Q: The target is a DUF6572 domain-containing protein from Paenibacillus: MENFLAITNLDLIDFISIHMPSNTTRLSIVDDLDWSDVESHLGLMQTKVYRYLDFVESGNMDEQYPKYSNRPIEITIYAEYPIPEIGMKLIKNLKDYALRENDISLVWLRHNDVEADT

The starting design is a 77-residue minibinder: MSEFEEDIEFEFPNGKSYNGPLKEVFRKLVKLLKGKNVSKSEIYEIAKKEIRKELPDLSDTDVKFNAFQFADLLFRN

Modelled complex:
Amino acid sequence: MENFLAITNLDLIDFISIHMPSNTTRLSIVDDLDWSDVESHLGLMQTKVYRYLDFVESGNMDEQYPKYSNRPIEITIYAEYPIPEIGMKLIKNLKDYALRENDISLVWLRHNDVEADT
Amino acid sequence: MSEFEEDIEFEFPNGKSYNGPLKEVFRKLVKLLKGKNVSKSEIYEIAKKEIRKELPDLSDTDVKFNAFQFADLLFRN
């Protein structure tokens, strides 16, 4: 069975939704990797976030998904495994960049602990 | 319970054949949970069970993500 929702799947977007409680367009990255290969994992995370940012800033999201337009945008990293400190540092840097350069919120969520960067 | 609408808006660009079936499972879950006092964690576990039952071909990662999104869509936070 091919996994449709994986950070290693470099197709542009894993999941797009409207988060009704906050009325935001949520672009989700599904990170299903453990941290056994930290260097590779950091690279994938950065690449995936940059692809999402470009998808929005190029106008491609509005063109391909017009019903998801005209809302604040949030990129959400859904992490299946605990994120080590170095991964959290990368996320903080990407969060600062996304907000400063694109006015896009970047948060992370871990399904097992309901712990979230909110 | 959250005021989760029947008008559920999401899409899997790489799994479009699952968009419809998952929306139907989410609608079923809303009906099952209507009027119940359940935590987000309990909703997540119930959703995992129902998604596995209704869509047995989904990977464990896909099940977990979809259950999490369902639970998260019901709450304002």
């Amino acid at each position: 069975m091919e996994n449709f929702l994986a950070i290693t799947n470099l197709d542009l977007i894993d999941f797009i939704s409207i988060h009704m409680p906050s009325n935001t367009t949520r672009l989700s990255i599904v990170d299903d990797l453990d941290w056994s290969d930290v260097e590779s994992h950091l690279g994938l995370m950065q690449t995936k976030v940059y692809r999402y940012l470009d998808f929005v800033e190029s106008g491609n999201m509005d063109e391909q998904y017009p019903k998801y337009s005209n809302r604040p945008i949030e990129i959400t990293i859904y992490a299946e495994y605990p994120i080590p400190e170095i991964g959290m540092k990368l996320i903080k840097n990407l969060k600062d960049y996304a907000l400063r350069e694109n006015d896009i919120s970047l948060v992370w969520l871990r399904h097992n602990d309901v712990e979230a960067d909110t | 319970m959250s005021e989760f609408e029947e008008d559920i808006e999401f899409e899997f660009p790489n799994g479009k054949s699952y968009n419809g079936p998952l929306k139907e499972v989410f609608r079923k879950l809303v009906k099952l949970l209507k009027g119940k006092n359940v935590s987000k964690s309990e909703i997540y576990e119930i959703a995992k069970k129902e998604i596995r039952k209704e869509l047995p071909d989904l990977s464990d990662t896909d099940v977990k993500f979809n259950a999490f999104q369902f639970a998260d869509l019901l709450f304002r936070n």

Where do they meet?

A: A binder loop runs along the target strand carrying F15 to I18, while binder helix 3 lies across the strands bearing target R26, V30 and Y78. All structures and binding effects here are computed rather than measured. Each mutant is built on and compared with the reference, the best design so far.

Q: What happens with F12I and Q69F? Binder F12, in the loop, touches target L5 and F15, and binder Q69, in helix 3, touches target F15.

A: Predicted binding is much stronger, and this mutant becomes the reference. The isoleucine keeps target F15, while the new ring spans target F15, S17 and Y78, probably covering that aromatic surface better than glutamine. Binder D62 also gains hydrogen bonds to the target backbone at F4 and L5. Neither substitution can take sole credit.

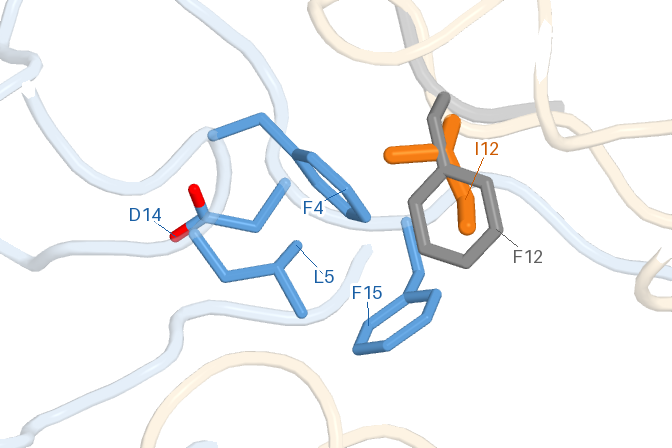
F12I is shown near target F4, L5 and F15, with the old side chain gray, the new one orange and target residues blue. Dashes in these pictures mark polar contacts in a single prediction; the text counts only contacts that most of the models share.

Q: And E45L with R76Y? Binder E45, in helix 2, has no steady partner. Binder R76, in the terminal loop, forms a salt bridge with target E74 and contacts target H19, R26 and L109.

A: The calculation strongly disfavors the pair. Neither new residue engages the target consistently, so losing arginine's charge pairing and hydrogen bonds is the likelier cause.

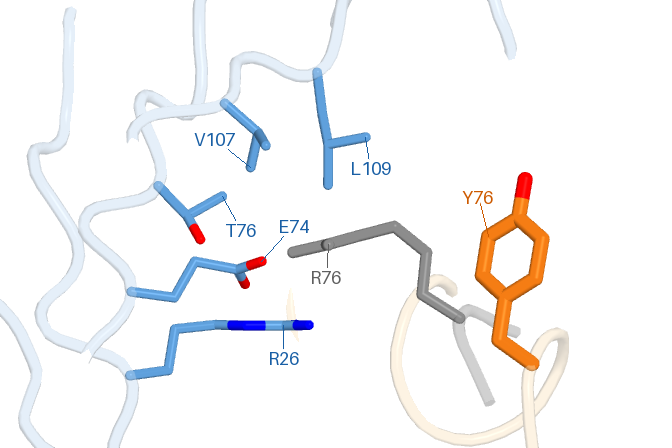
R76Y is shown with target R26, E74 and L109.

Q: What about E9P with K64V? Binder loop residue E9 pairs backbones with target I18, hydrogen-bonds to target Y68 and forms a salt bridge with target K67. In helix 3, binder K64 forms another with target E80 and touches target H111.

A: The modelled interface deteriorates sharply. Proline keeps the backbone bond and reaches target M20, while valine only grazes target H111. Removing both salt bridges plausibly explains the loss.

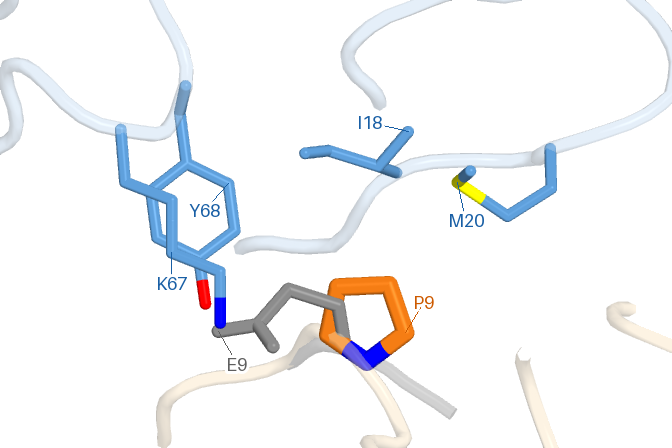
E9P is shown with target I18, M20, K67 and Y68.

Q: How do T61H and F68W fare in helix 3? Binder T61 hydrogen-bonds to target N3, and binder F68 rests against target Y78, L109, R110 and H111.

A: They underperform badly in silico. Histidine bonds to target E80 instead, and tryptophan keeps the same neighbors, but the binder shifts and its N14 loses target F4 and L12. The larger side chains may not fit the earlier placement.

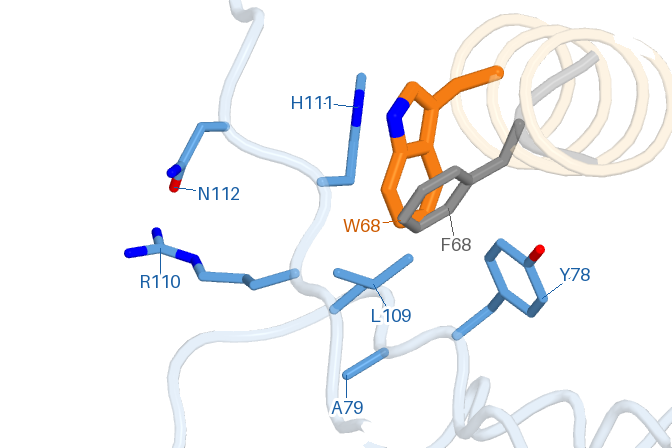
F68W is shown with target Y78, L109, R110 and H111.

Q: What of N14G with F69I? Binder loop residue N14 bonds to the backbone of target F4 and touches target L12. Binder F69 spans target F15, S17 and Y78.

A: Predicted binding is much weaker. The binder moves, with glycine bonding to the backbone of target I13 and isoleucine contacting target V30 and Y78. A branched chain may be a poor substitute for the flat ring, though this mutant alone cannot separate the substitutions.

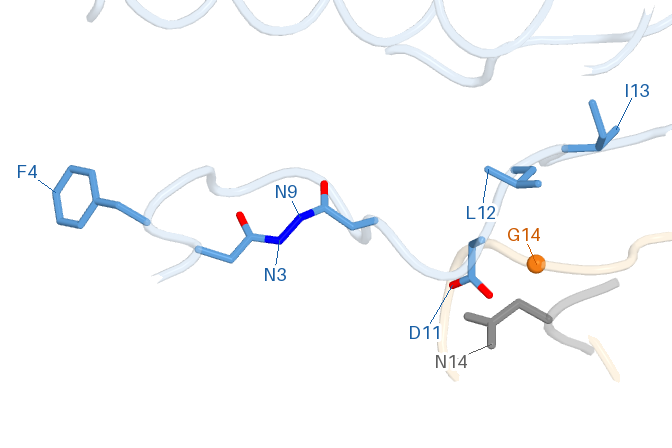
N14G is shown with target F4, L12 and I13.

Q: And F65H with D72E, both in helix 3? Binder F65 contacts target V30, D32, Y78, E80 and H111. Binder D72 forms a salt bridge with target R26 and a hydrogen bond with target Y78.

A: This pair is predicted to impair binding greatly. Histidine bonds to the backbone of target L5 but leaves target Y78, E80 and H111. Glutamate still touches target Y78 yet loses both polar links, suggesting that length matters as well as charge.

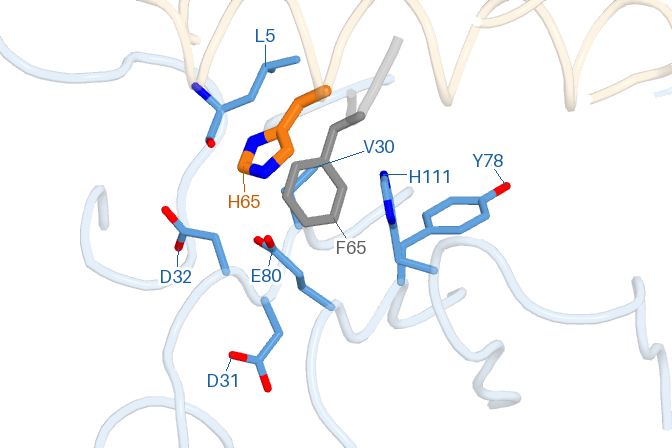
F65H is shown with target L5, V30, D32 and Y78.

Q: What do S59A and D62G do? Binder S59, just before helix 3, hydrogen-bonds to target N3. Binder D62, within that helix, bonds to the target backbone at F4 and L5.

A: They are heavily disfavored by the calculation. Alanine makes a backbone bond to target E2, but glycine scarcely reaches target L5. Aspartate is a good acceptor for backbone NH groups, so its removal probably loosens the hold on the target's N-terminal loop.

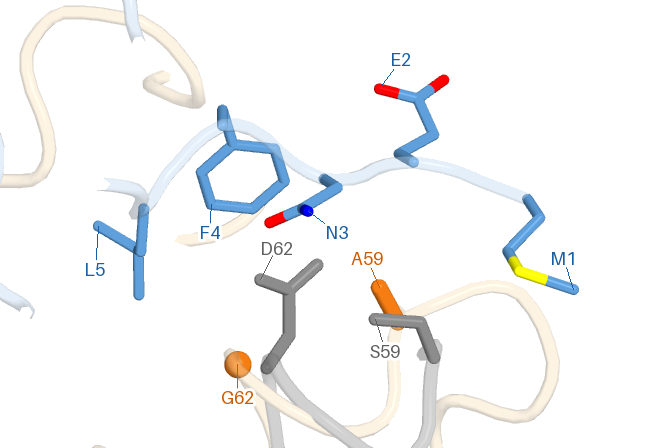
D62G and S59A are shown with target E2, N3, F4 and L5.

Q: How about N14Q with D62S? Both original binder residues hydrogen-bond to the backbone of target F4.

A: The modelled interface deteriorates severely. Glutamine touches target F4 and L12 without the bond, and serine only brushes target E2, F4 and L5. Polarity alone seems insufficient without the geometry to reach that backbone.

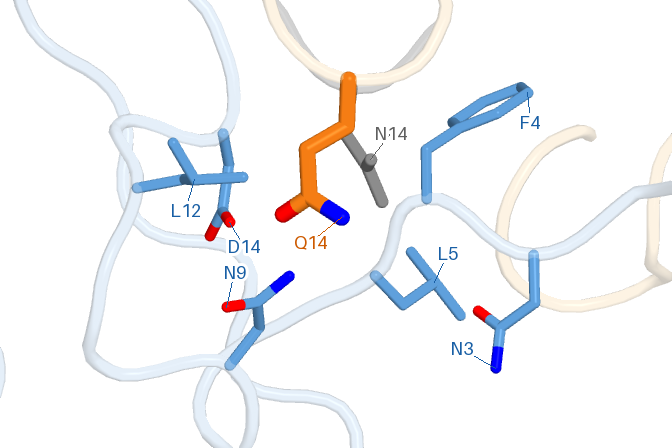
N14Q is shown with target F4 and L12.

Q: What about E11H with N77V? Binder loop residue E11 pairs backbones with target I16 and lies against target Y65 and Y68. The binder's terminal N77 skims target H19 and P21.

A: Predicted binding is far weaker. Histidine retains the pairing and target Y65, with a backbone hydrogen bond to target Y68, and valine stays peripheral. The contacts do not explain so large a loss.

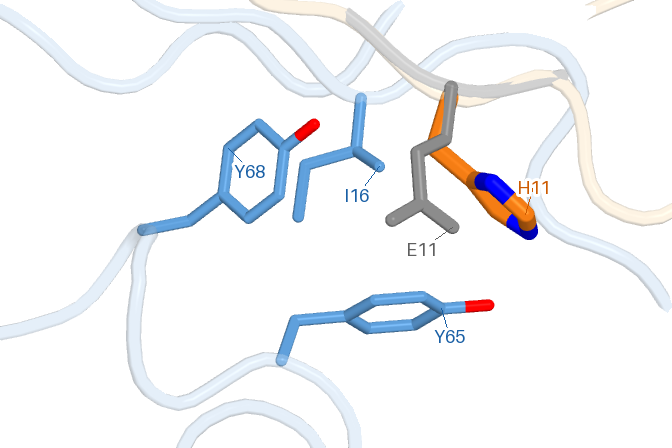
E11H is shown with target I16, Y65 and Y68.

Q: And F10Y with I12F, in the same loop? Binder F10 touches target S17, and binder I12 touches target F15.

A: In silico, this mutant underperforms by a wide margin. Tyrosine moves to target F15, the restored phenylalanine finds no stable contact, and binder E9 switches its backbone bond from target I18 to I16. The added bulk may push the loop out of register.

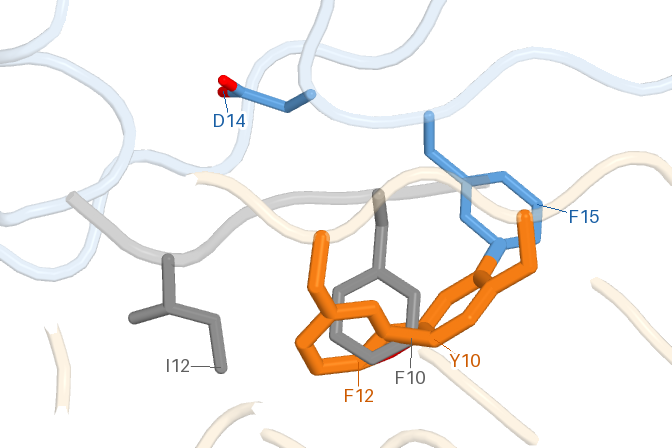
F10Y and I12F are shown near target D14 and F15, with the old binder laid onto the new pose.

Q: What comes of I12L with L73W? Binder I12 meets target F15, and binder L73, in helix 3, meets target H19.

A: Predicted binding is essentially unchanged, so the reference stays. Leucine contacts target F4 and L5 instead, while tryptophan has no lasting partner. The new hydrophobic contacts may offset those lost.

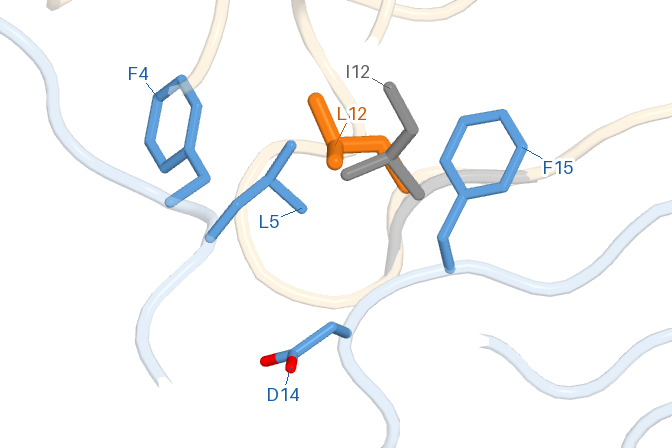
I12L is shown with target F4, L5 and F15.

Q: How does E11W with K40L fare? Binder E11 contacts target I16, Y65 and Y68, while binder K40, in helix 2, grazes target N112.

A: The calculation strongly disfavors it. Tryptophan only brushes target F15 and I16, and leucine has no steady contact. The binder shifts, losing its backbone bonds to target I16 and I18, perhaps because the bulky ring cannot fit beside the paired strand.

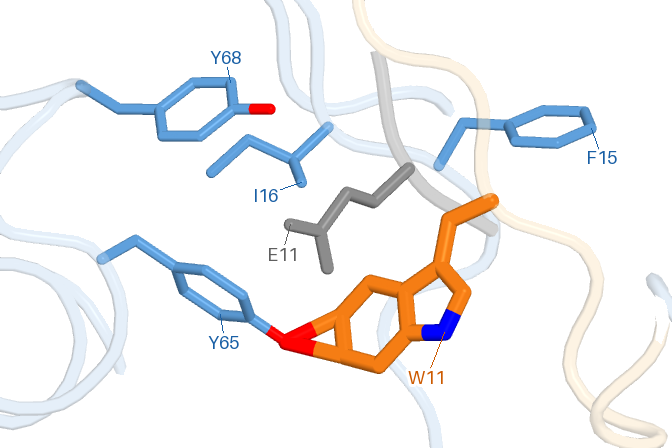
E11W is shown with target F15, I16, Y65 and Y68.

Q: What about N14H with F69Y? Binder N14 contacts target F4 and L12, and binder F69 covers target F15, S17 and Y78.

A: They are predicted to impair binding. Histidine keeps only target L12, and tyrosine loses target Y78. The added hydroxyl may displace the ring, though the lost hydrogen bond to target F4 could also contribute.

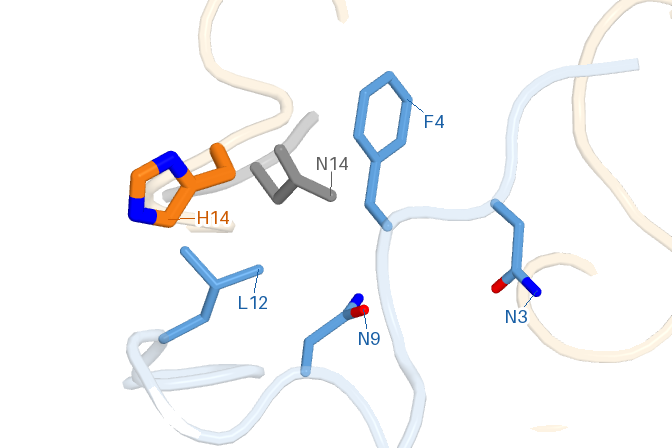
N14H is shown with target F4 and L12.

Q: And K40P with F69V? Binder K40 lightly touches target N112, and binder F69 again starts against target F15, S17 and Y78.

A: The modelled interface deteriorates greatly. Proline makes no consistent contact, valine keeps only target Y78, and the binder shifts, separating its E9 from target K67 and Y68. Valine is probably too small to span the ring's site.

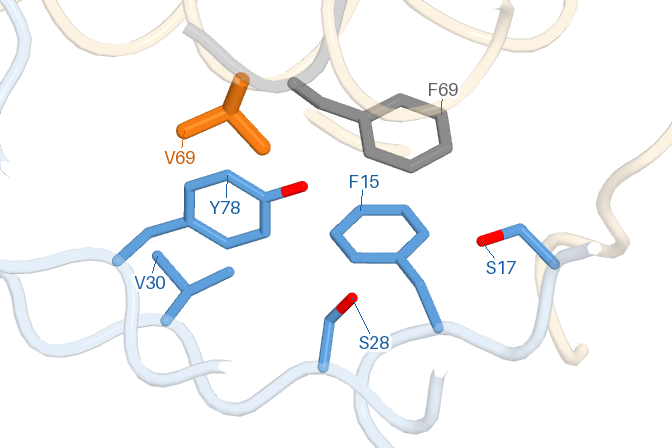
F69V is shown with target F15, S17 and Y78.

Q: What happens with N14G and K40P? Binder N14 contacts target F4 and L12, and binder K40 just reaches target N112.

A: This mutant outperforms the reference in silico and replaces it, carrying F12I and Q69F along. Glycine only skims target F4, L12 and I13, while proline rests against target V114 and E115, possibly adding useful contact at the edge. Their separate contributions are unknown, but the result suggests that F69I and F69V drove the earlier losses involving these substitutions.

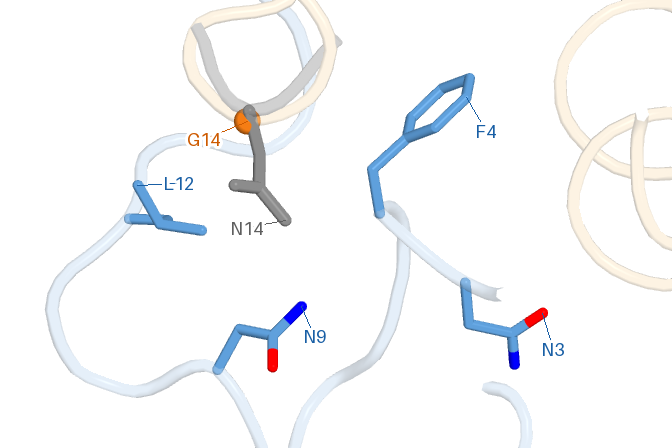
N14G is shown with target N3, F4, N9 and L12.

Q: How about F65Y with N77R? Binder F65 now contacts target V30, D32, Y78, A79 and E80, and binder N77 grazes target H19.

A: Predicted binding is weaker. Tyrosine adds hydrogen bonds to target D31 and E80 but loses target A79, while arginine stays marginal. The new bonds may not repay the cost of stripping water from the hydroxyl.

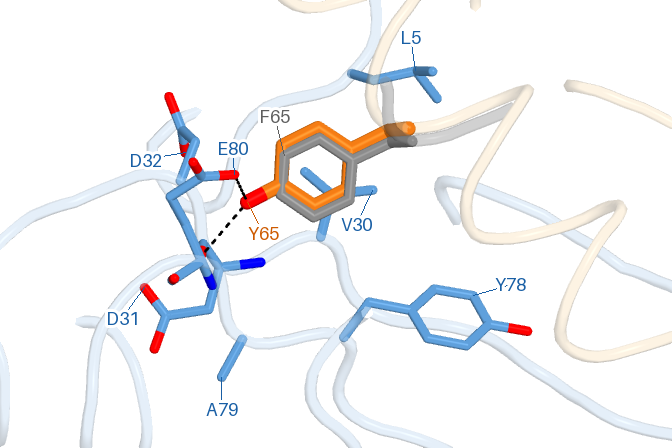
F65Y is shown with target V30, D31, D32, Y78 and E80.

Q: What of D7E with F65W? Binder loop residue D7 touches target M20, and binder F65 sits among target V30, D32 and Y78 to E80.

A: The pair is disfavored by the calculation. Glutamate keeps target M20, and tryptophan trades target A79 for H111. Binder P40 loses target V114 and E115, and binder F68 loses target L109, so the larger ring may disturb neighboring packing.

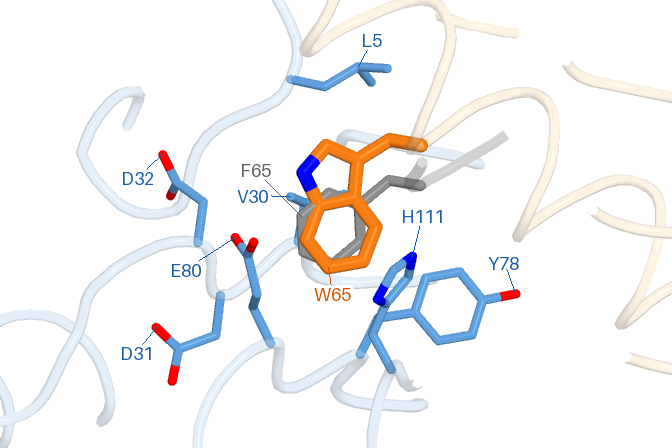
F65W is shown with target V30, D32, Y78, E80 and H111.

Q: And F69Y with F75Y, in helix 3? Binder F69 spans target F15, S17 and Y78, while binder F75 hardly reaches target V114.

A: This mutant underperforms in silico. Binder Y69 again loses target Y78, and binder Y75 has no regular partner. Both mutants containing F69Y point to an unhelpful hydroxyl, although neither isolates it.

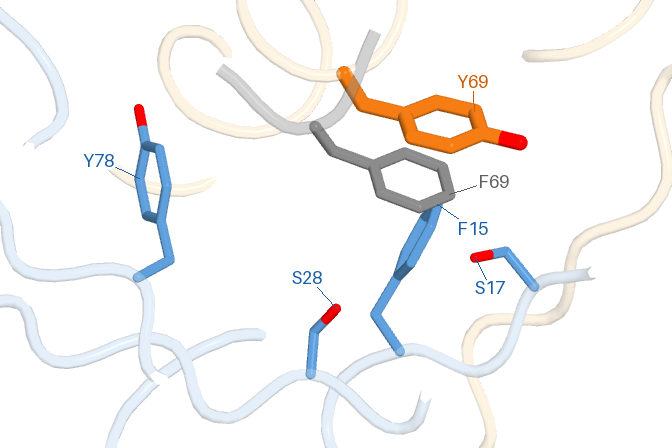
F69Y is shown with target F15, S17, S28 and Y78.

Q: Which design comes out best overall?

A: The one carrying F12I, N14G, K40P and Q69F, whose interface is confidently modelled and whose predicted binding is much stronger than the starting design's. Its sequence is: MSEFEEDIEFEIPGGKSYNGPLKEVFRKLVKLLKGKNVSPSEIYEIAKKEIRKELPDLSDTDVKFNAFFFADLLFRN

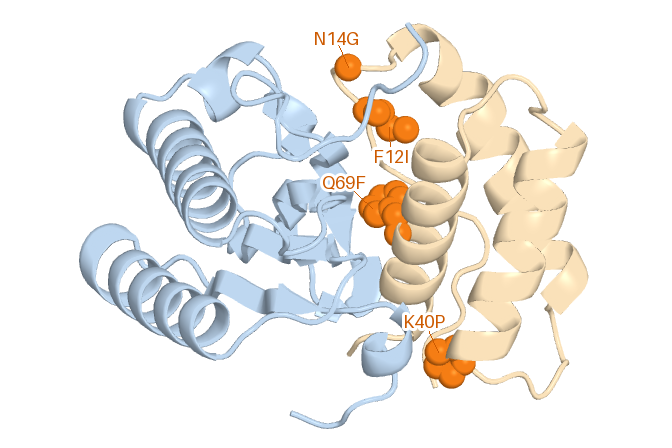
The final complex is shown with the target pale blue, the binder pale orange and side chains that differ from the start as orange spheres.

Q: What does this target want from a binder?

A: The substitutions come in pairs, so lessons about single positions are inferences. The predictions favor phenylalanines at binder positions 65, 68 and 69, gathered around target Y78, with binder F69 also reaching target F15 and S17. Around that core, they favor polar side chains of matching charge and reach: binder D62 for the backbone of target F4 and L5, and binder K64, D72 and R76 for target E80, R26 and E74, respectively.

In the loop, they favor binder E9 and E11 pairing backbones with target I18 and I16, and an aliphatic residue, isoleucine or perhaps leucine, at binder position 12. Binder G14 and P40 are favored together.

The predictions argue against shrinking, enlarging or hydroxylating the core rings, crowding the paired loop with bulky aromatics, and giving up the salt bridges or the hydrogen bonds of binder D62.